# Antibody variants against muconolactone Delta-isomerase

The target is muconolactone Delta-isomerase from Actinomycetes: MEFLVRVDVSHVFELPAAERDDVIRREQERGRDLLARGVIKHFWTLVGKRANVGVWVAADAEELHDVLSDLPIWPWADIEVTPLITHFLVTEAK

Starting antibody Fv, numbered sequentially along each chain: VH: QVQLQESGPGLVKPSQTLSLTCSFSGFSISTSAYGGGWIRQPSGKGLEWLAYIFRSGKTNYNPSLKSRLTISKDTSKNQVSLKITSVTAADTAVYFCARMYHSGLKYWGQGTLVTVSS VL: DIQMTQSTSSLSASVGDRVTITCRASQRVSDFLAWYQQKPGKAVKLLIYYISSLASGVPSRFSGSGSGTDYTLTISSLQQEDFATYFCQQSLNFIATFGQGTKLEIK

Folding the sequences together gives this model.
Amino acid sequence: MEFLVRVDVSHVFELPAAERDDVIRREQERGRDLLARGVIKHFWTLVGKRANVGVWVAADAEELHDVLSDLPIWPWADIEVTPLITHFLVTEAK
Amino acid sequence: QVQLQESGPGLVKPSQTLSLTCSFSGFSISTSAYGGGWIRQPSGKGLEWLAYIFRSGKTNYNPSLKSRLTISKDTSKNQVSLKITSVTAADTAVYFCARMYHSGLKYWGQGTLVTVSS
Amino acid sequence: DIQMTQSTSSLSASVGDRVTITCRASQRVSDFLAWYQQKPGKAVKLLIYYISSLASGVPSRFSGSGSGTDYTLTISSLQQEDFATYFCQQSLNFIATFGQGTKLEIK
């Protein structure tokens, strides 16, 4: 399944600088890992915000929740998930 | 229930290519967030990681063995395979396939013994 | 290459003991550290991932901790089924290495 996932990390920037920098560094390492694995298929910065949006791939919502809940930013992140299916017009064109 | 089963030749002659296959059930390698890997253990010795294959199709190999290893997947068969070329007695081991889970390997097969002998 | 060292190859303990197994990395591994349990004739079991996250189905007597280069697996009250070999593993930058293992034996 594919999911549209929006992550707002603005609350991470309320941490003391050393703790903030450590969380961000670990999150970026996790993000590179998830991109390399293909868990994150598409990934964008929301312009003007401390937020990103992407297409994440998981077998189901439980697997996706397991991935999201173990992110270094999890305690501070606001995360929105919208499950996706292929639009019938895309399937019809085949 | 996630299950992994290794399949291999049992006995391989030196200089030949060792081929191993891992079959997954209860889990789809095409739709899951997690990839697969191969680990081996010589008798009475520790675990040695061999390779990962990710959902994206990207691969990564143990640097000391990289020139002899090829990992691949067949999503239609829900399988991951490993080839090791030019085997020697040092390649005698129990071979495990495993499924990644976060940064670890949560699900492991039972292992299959491969003996390299004339 | 990042080397993982488990300096203790064998450890004897009794049921009910608090046991600590250590692992040292040759350099920092971020949070890409895991612990495994291996018993003869059984599949290898993931205990801990991301340094301290308990894998599902693993008893709460197991815990992981550490930072920098020094990591520990702790069993708060040893049970008979916990006699096994324990491995640490790092996986930073998609290259995995295991420690040599620590065999936990009954007294």
């Amino acid at each position: 399944m594919e999911f549209l996932v929006r992550v707002d990390v603005s609350h991470v920037f309320e941490l003391p600088a050393a703790e903030r920098d450590d969380v961000i560094r670990r999150e970026q390492e996790r993000g590179r890992d998830l991109l390399a694995r293909g868990v994150i298929k598409h990934f964008w910065t929301l312009v003007g915000k401390r937020a990103n949006v992407g297409v994440w791939v998981a077998a189901d919502a439980e697997e996706l929740h397991d991935v999201l809940s173990d992110l270094p930013i999890w305690p501070w992140a606001d995360i929105e998930v919208t499950p996706l299916i292929t639009h019938f017009l895309v399937t019809e064109a085949k | 229930q996630v299950q992994l089963q290794e399949s291999g030749p049992g006995l391989v002659k030196p200089s030949q290519t060792l081929s191993l296959t891992c079959s997954f059930s209860g889990f789809s390698i095409s739709t899951s967030a997690y990839g697969g890997g191969w680990i081996r253990q010589p008798s009475g010795k520790g675990l040695e990681w061999l390779a990962y294959i990710f959902r994206s199709g990207k691969t990564n190999y143990n640097p000391s063995l990289k020139s002899r290893l090829t990992i691949s997947k067949d999503t239609s068969k829900n399988q991951v395979s490993l080839k090791i070329t030019s085997v020697t007695a040092a390649d005698t081991a129990v071979y495990f396939c495993a499924r990644m889970y976060h940064s670890g390997l949560k699900y492991w097969g039972q292992g299959t013994l491969v003996t390299v002998s004339s | 290459d990042i080397q993982m060292t488990q300096s203790t190859s064998s450890l004897s303990a009794s049921v009910g003991d608090r046991v600590t197994i250590t692992c040292r990395a040759s350099q920092r591994v971020s949070d890409f550290l895991a612990w495994y349990q291996q018993k003869p004739g059984k599949a290898v079991k993931l205990l801990i991932y991301y340094i301290s996250s308990l894998a599902s189905g693993v008893p709460s007597r197991f815990s992981g901790s550490g930072s920098g280069t020094d990591y520990t697996l702790t069993i708060s009250s040893l049970q008979q089924e916990d006699f096994a070999t324990y491995f640490c593993q790092q996986s930073l930058n998609f290259i995995a290495t295991f420690g040599q293992g620590t065999k936990l034996e009954i007294k």

All structures and binding effects described here are computed, and none has been measured.

## 1. Heavy-chain A33K+F54L

Predicted affinity decreases with heavy-chain A33K+F54L, so the starting design remains the parent. In it, heavy-chain A33 rests against target V39 and hydrogen-bonds through its backbone to target E63, while heavy-chain F54 covers target A36 and R37. The variant cannot be placed reliably on the target. A long, charged lysine may not fit where alanine sits, but this pair alone cannot assign blame.

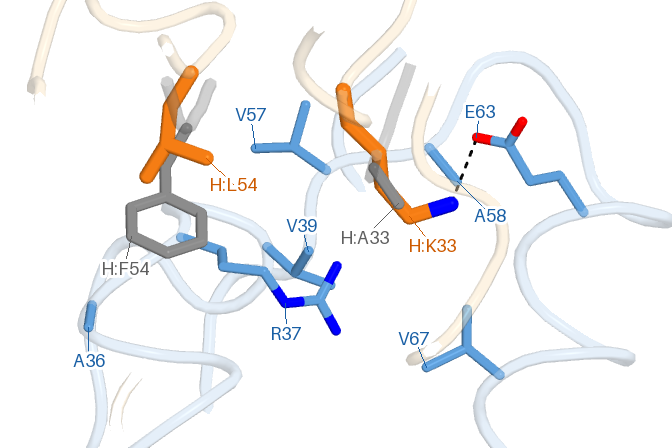
Heavy-chain A33K+F54L near target A36, R37, V39 and E63, with old side chains gray, new ones orange and target residues blue. These views use one predicted model apiece and draw its polar contacts as dashes; a bond that most other predictions lack is treated as absent in the text.

## 2. Heavy-chain F27Y

Heavy-chain F27Y leaves predicted affinity about the same and is not kept. Either ring at this CDR-H1 position only grazes target E63, so the added hydroxyl seems to have little to do. A new contact between heavy-chain A33 and target A58 brings no evident benefit.

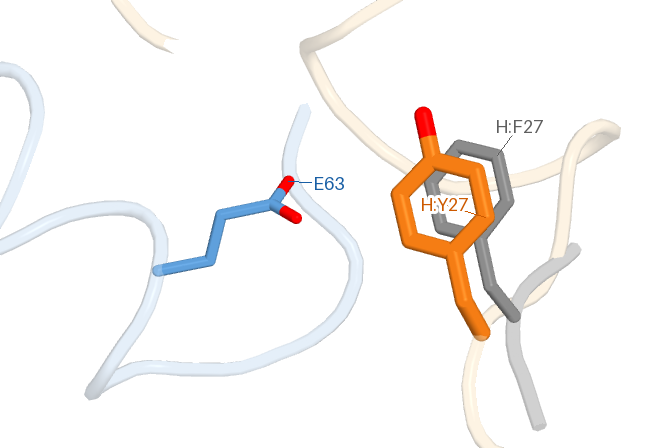
Heavy-chain F27Y beside target E63.

## 3. Heavy-chain M100G + light-chain S30V

Heavy-chain M100G + light-chain S30V ties with the parent, and neither edit is retained. In CDR-H3, glycine gives up methionine's faint contact with target R37. In CDR-L1, valine trades serine's hydrogen bond to target E29 for packing against target R26 and E29. Heavy-chain Y101 and H102 also reach target D66, while heavy-chain Y34 stops packing against target E63. These gains and losses may cancel.

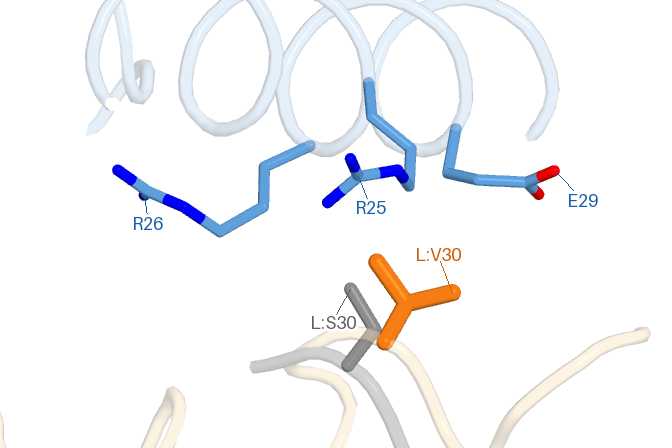
Light-chain S30V with target R25, R26 and E29.

## 4. Heavy-chain Y34F

With heavy-chain Y34F, predicted affinity holds steady and the parent stays. The CDR-H1 tyrosine lies against target E63 and V67, whereas phenylalanine finds no lasting contact. New packing elsewhere may compensate, as heavy-chain S32 meets target A58 and light-chain F32 meets target R30.

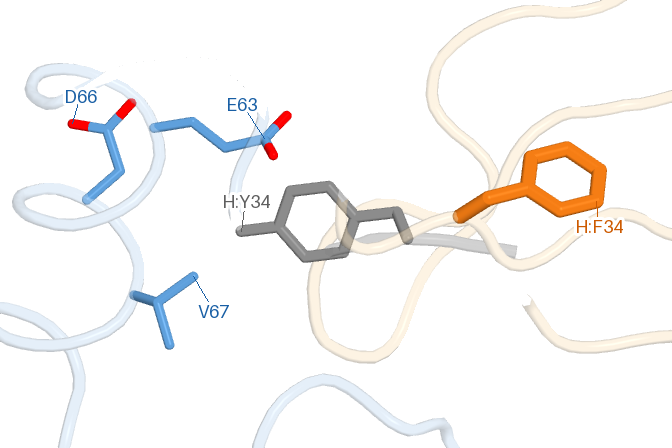
Heavy-chain Y34F near target E63, D66 and V67.

## 5. Light-chain S53V

Light-chain S53V is level with the parent by the score and is set aside. Serine and valine alike only brush target D70 from CDR-L2, which may be why polarity matters little here. Light-chain F32 gains packing against target R30 without shifting the result.

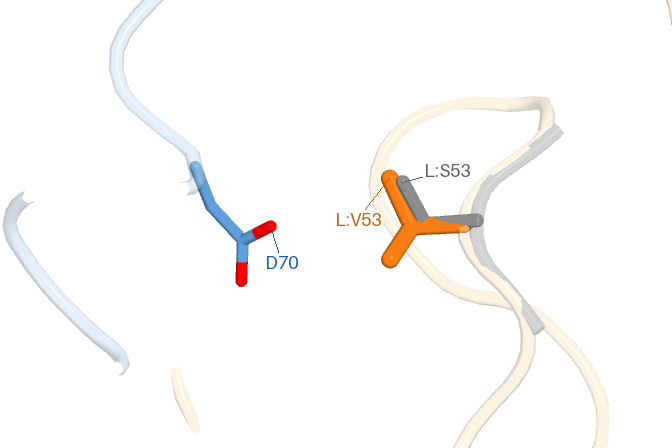
Light-chain S53V beside target D70.

## 6. Heavy-chain F54L

Predicted affinity increases with heavy-chain F54L alone, and this variant becomes the parent. Phenylalanine in CDR-H2 contacts target A36 and R37. Leucine keeps only the R37 contact, and light-chain F94 now reaches that arginine too. A smaller hydrophobic group may let both chains settle around its long side chain. The result also points to A33K as the likely problem in variant 1.

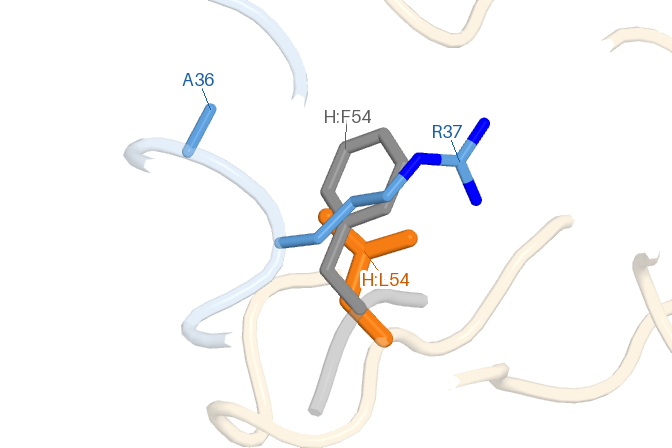
Heavy-chain F54L with target A36 and R37.

## 7. Heavy-chain S56N+M100V

Heavy-chain S56N+M100V is superior by the score, and both edits carry forward. In the current parent, heavy-chain S56 has no stable target contact, but asparagine's longer amide hydrogen-bonds to the backbone of target A36. Valine, like methionine before it, only skims target R37, and heavy-chain H102 loses its backbone hydrogen bond to that residue. The asparagine bond is a plausible source of the gain, though neither edit is tested alone.

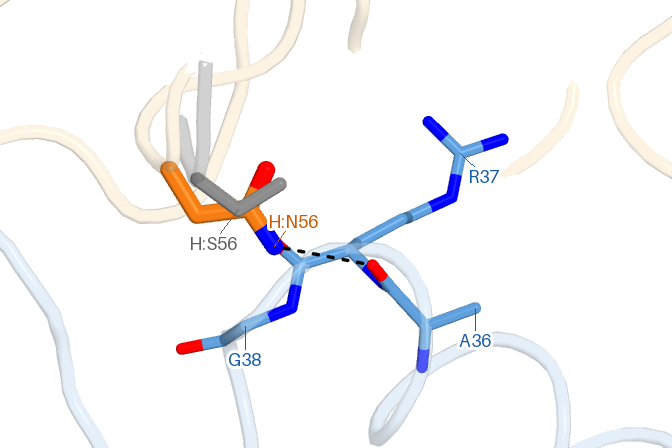
Heavy-chain S56N near target A36, R37 and G38.

## 8. Heavy-chain K58M

Heavy-chain K58M decreases predicted affinity and is dropped. Methionine packs against target A36, which the CDR-H2 lysine hardly reaches, but light-chain F94 loses its contact with target R37. Packing around that arginine may be worth more than extra contact with the neighboring alanine.

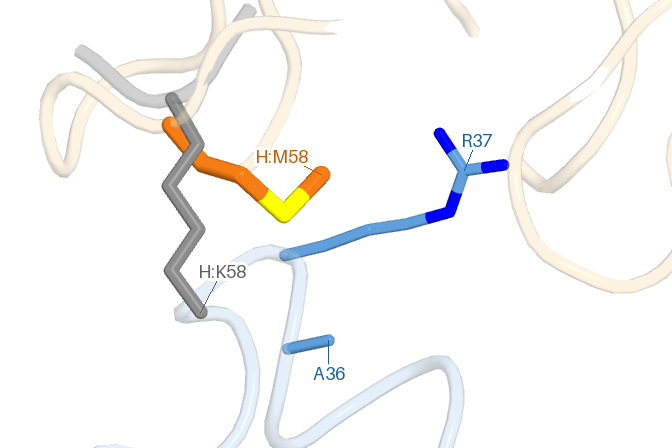
Heavy-chain K58M beside target A36 and R37.

## 9. Heavy-chain L54K + light-chain R28K

Predicted affinity decreases sharply with heavy-chain L54K + light-chain R28K, so the parent stands. Its heavy-chain L54 lies against target R37. Its light-chain R28 forms a salt bridge with target E29 and packs against target R25 despite their like charges. The variant has no dependable modelled pose, so its contacts are unknown. Lysine beside target R37 could be repelled, and losing the light-chain guanidinium could weaken the salt bridge, but the effects cannot be separated.

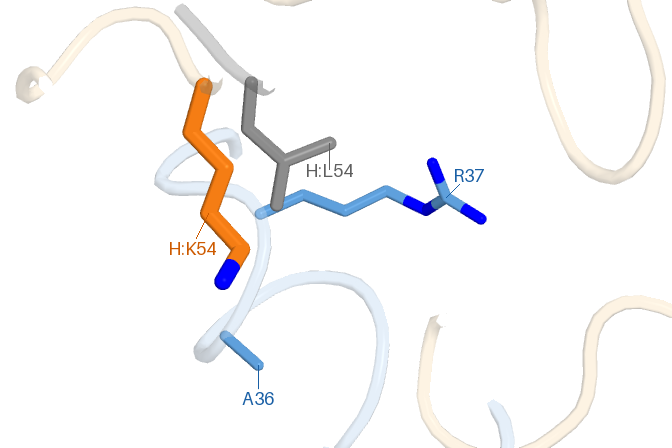
Heavy-chain L54K with target A36 and R37.

## 10. Heavy-chain T31Y

By the score, heavy-chain T31Y is inferior, and it is not kept. The CDR-H1 threonine shares a backbone-to-backbone hydrogen bond with target A59, while tyrosine makes only glancing contact with target M1, A58 and A59. The bulky ring probably shifts the loop out of bonding position. Heavy-chain A33 replaces heavy-chain R55 against target V57, and heavy-chain H102 regains its bond to target R37, without making up the loss.

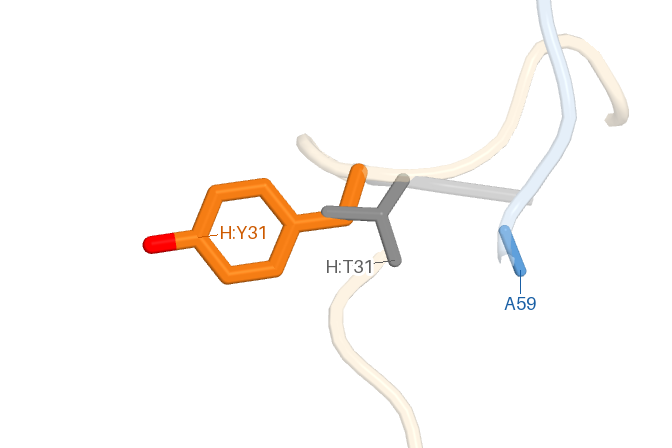
Heavy-chain T31Y beside target A59.

## 11. Heavy-chain N56K

With heavy-chain N56K, predicted affinity decreases, so asparagine stays. The hydrogen bond to the backbone of target A36 disappears, and the new lysine sits close to target K41. Exchanging a polar bond for charge repulsion is the likely cost.

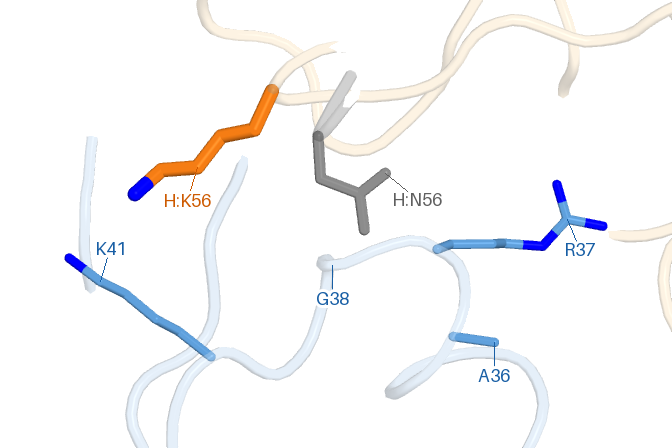
Heavy-chain N56K near target A36, R37, G38 and K41.

## 12. Light-chain F94H

Light-chain F94H makes little difference to predicted affinity and is not adopted. The CDR-L3 phenylalanine spans target D33, A36 and R37. Histidine keeps the D33 and A36 packing and adds a hydrogen bond to D33, but lets go of R37. The trade appears roughly even.

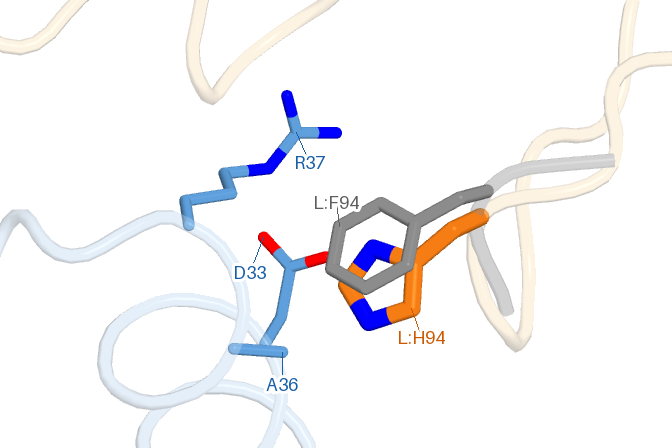
Light-chain F94H with target D33, A36 and R37.

## 13. Light-chain S91D

Light-chain S91D greatly increases predicted affinity and gives the new parent. Serine at this CDR-L3 position has no persistent target contact, whereas aspartate forms a salt bridge with target R37. Giving an opposite charge to an arginine already flanked by hydrophobic side chains probably explains the gain.

Other contacts shift too. Heavy-chain Y34 gains packing against target A59 and a hydrogen bond to target E63, and heavy-chain R55 settles against target G38. Heavy-chain A33 leaves target V39, and light-chain F32 leaves target E29.

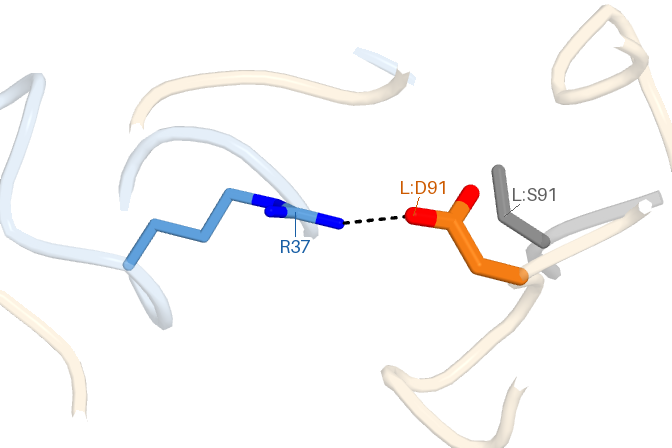
Light-chain S91D beside target R37.

## 14. Heavy-chain R55A + light-chain F94L

Heavy-chain R55A + light-chain F94L is superior by the score and takes over as the parent. Alanine gives up arginine's hydrogen bond to the target G38 backbone and its packing against target G38 and V57, and merely grazes target R37. Leucine keeps phenylalanine's contact with target R37 but not with D33 or A36.

Light-chain F32 returns to target E29, while heavy-chain Y34, N56 and R99 lose their respective interactions with target A59, A36 and E63. These changes, mostly losses, do not explain the gain. Less positive charge near target R37 might help, but neither edit is isolated.

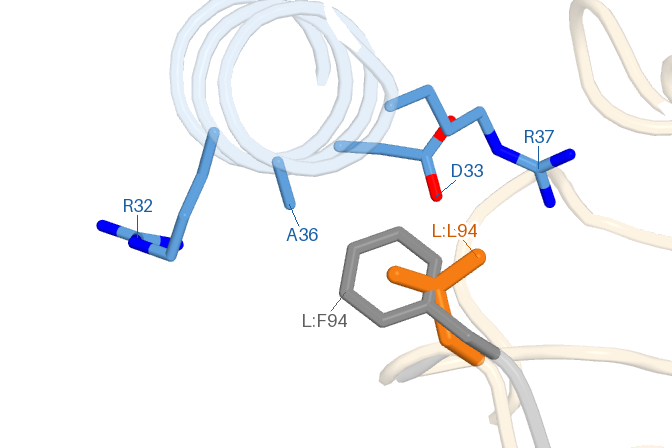
Light-chain F94L near target R32, D33, A36 and R37.

## 15. Light-chain Y49H

Predicted affinity is essentially unchanged by light-chain Y49H, and the parent is retained. The framework tyrosine packs against target D70 and hydrogen-bonds to it, while the shorter histidine scarcely reaches it. Heavy-chain Y101 also loses its backbone bond to target R37. A restored salt bridge between heavy-chain R99 and target E63 may offset these losses.

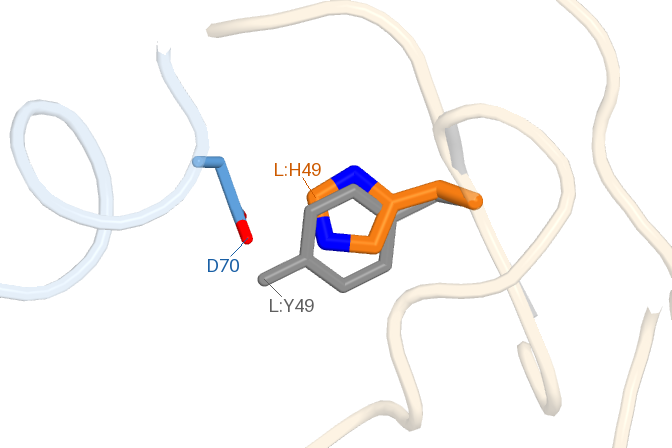
Light-chain Y49H beside target D70.

## The best design

Variant 14 is the best overall, with predicted affinity far above the start and a confidently modelled interface. It carries heavy-chain F54L+R55A+S56N+M100V and light-chain S91D+F94L.

Its sequence is: VH: QVQLQESGPGLVKPSQTLSLTCSFSGFSISTSAYGGGWIRQPSGKGLEWLAYILANGKTNYNPSLKSRLTISKDTSKNQVSLKITSVTAADTAVYFCARVYHSGLKYWGQGTLVTVSS VL: DIQMTQSTSSLSASVGDRVTITCRASQRVSDFLAWYQQKPGKAVKLLIYYISSLASGVPSRFSGSGSGTDYTLTISSLQQEDFATYFCQQDLNLIATFGQGTKLEIK

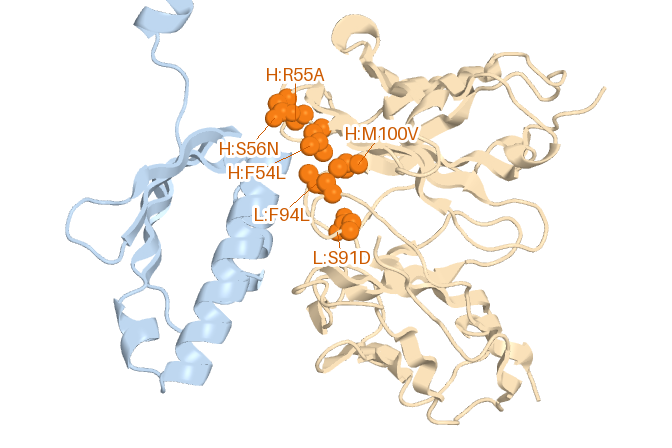
The whole final complex, with the target pale blue, the binder pale orange and side chains that differ from the start as orange spheres.

## What this target wants from a binder

The predictions favor building around target R37, with an acidic side chain at light-chain 91 and a compact hydrophobic one at heavy-chain 54. Light-chain L94 adds packing, though that position also tolerates rings, and the backbones of heavy-chain Y101 and H102 supply hydrogen bonds.

Around this center, the favored design pairs light-chain D31 with target R26 and R30, and light-chain R28 with target E29. Aromatic side chains cover the helices: light-chain F32 lies over target E29, R30 and D33, light-chain Y49 and Y50 meet target D70, and heavy-chain Y34 and Y101 meet target E63. Of these, heavy-chain Y34 and light-chain Y49 each accept another ring at little predicted cost.

The predictions also favor keeping heavy-chain 33 small and avoiding tyrosine at heavy-chain 31 or methionine at heavy-chain 58. They disfavor added positive charge near target R37 and K41, most clearly lysine at heavy-chain 56 and probably at heavy-chain 54 as well.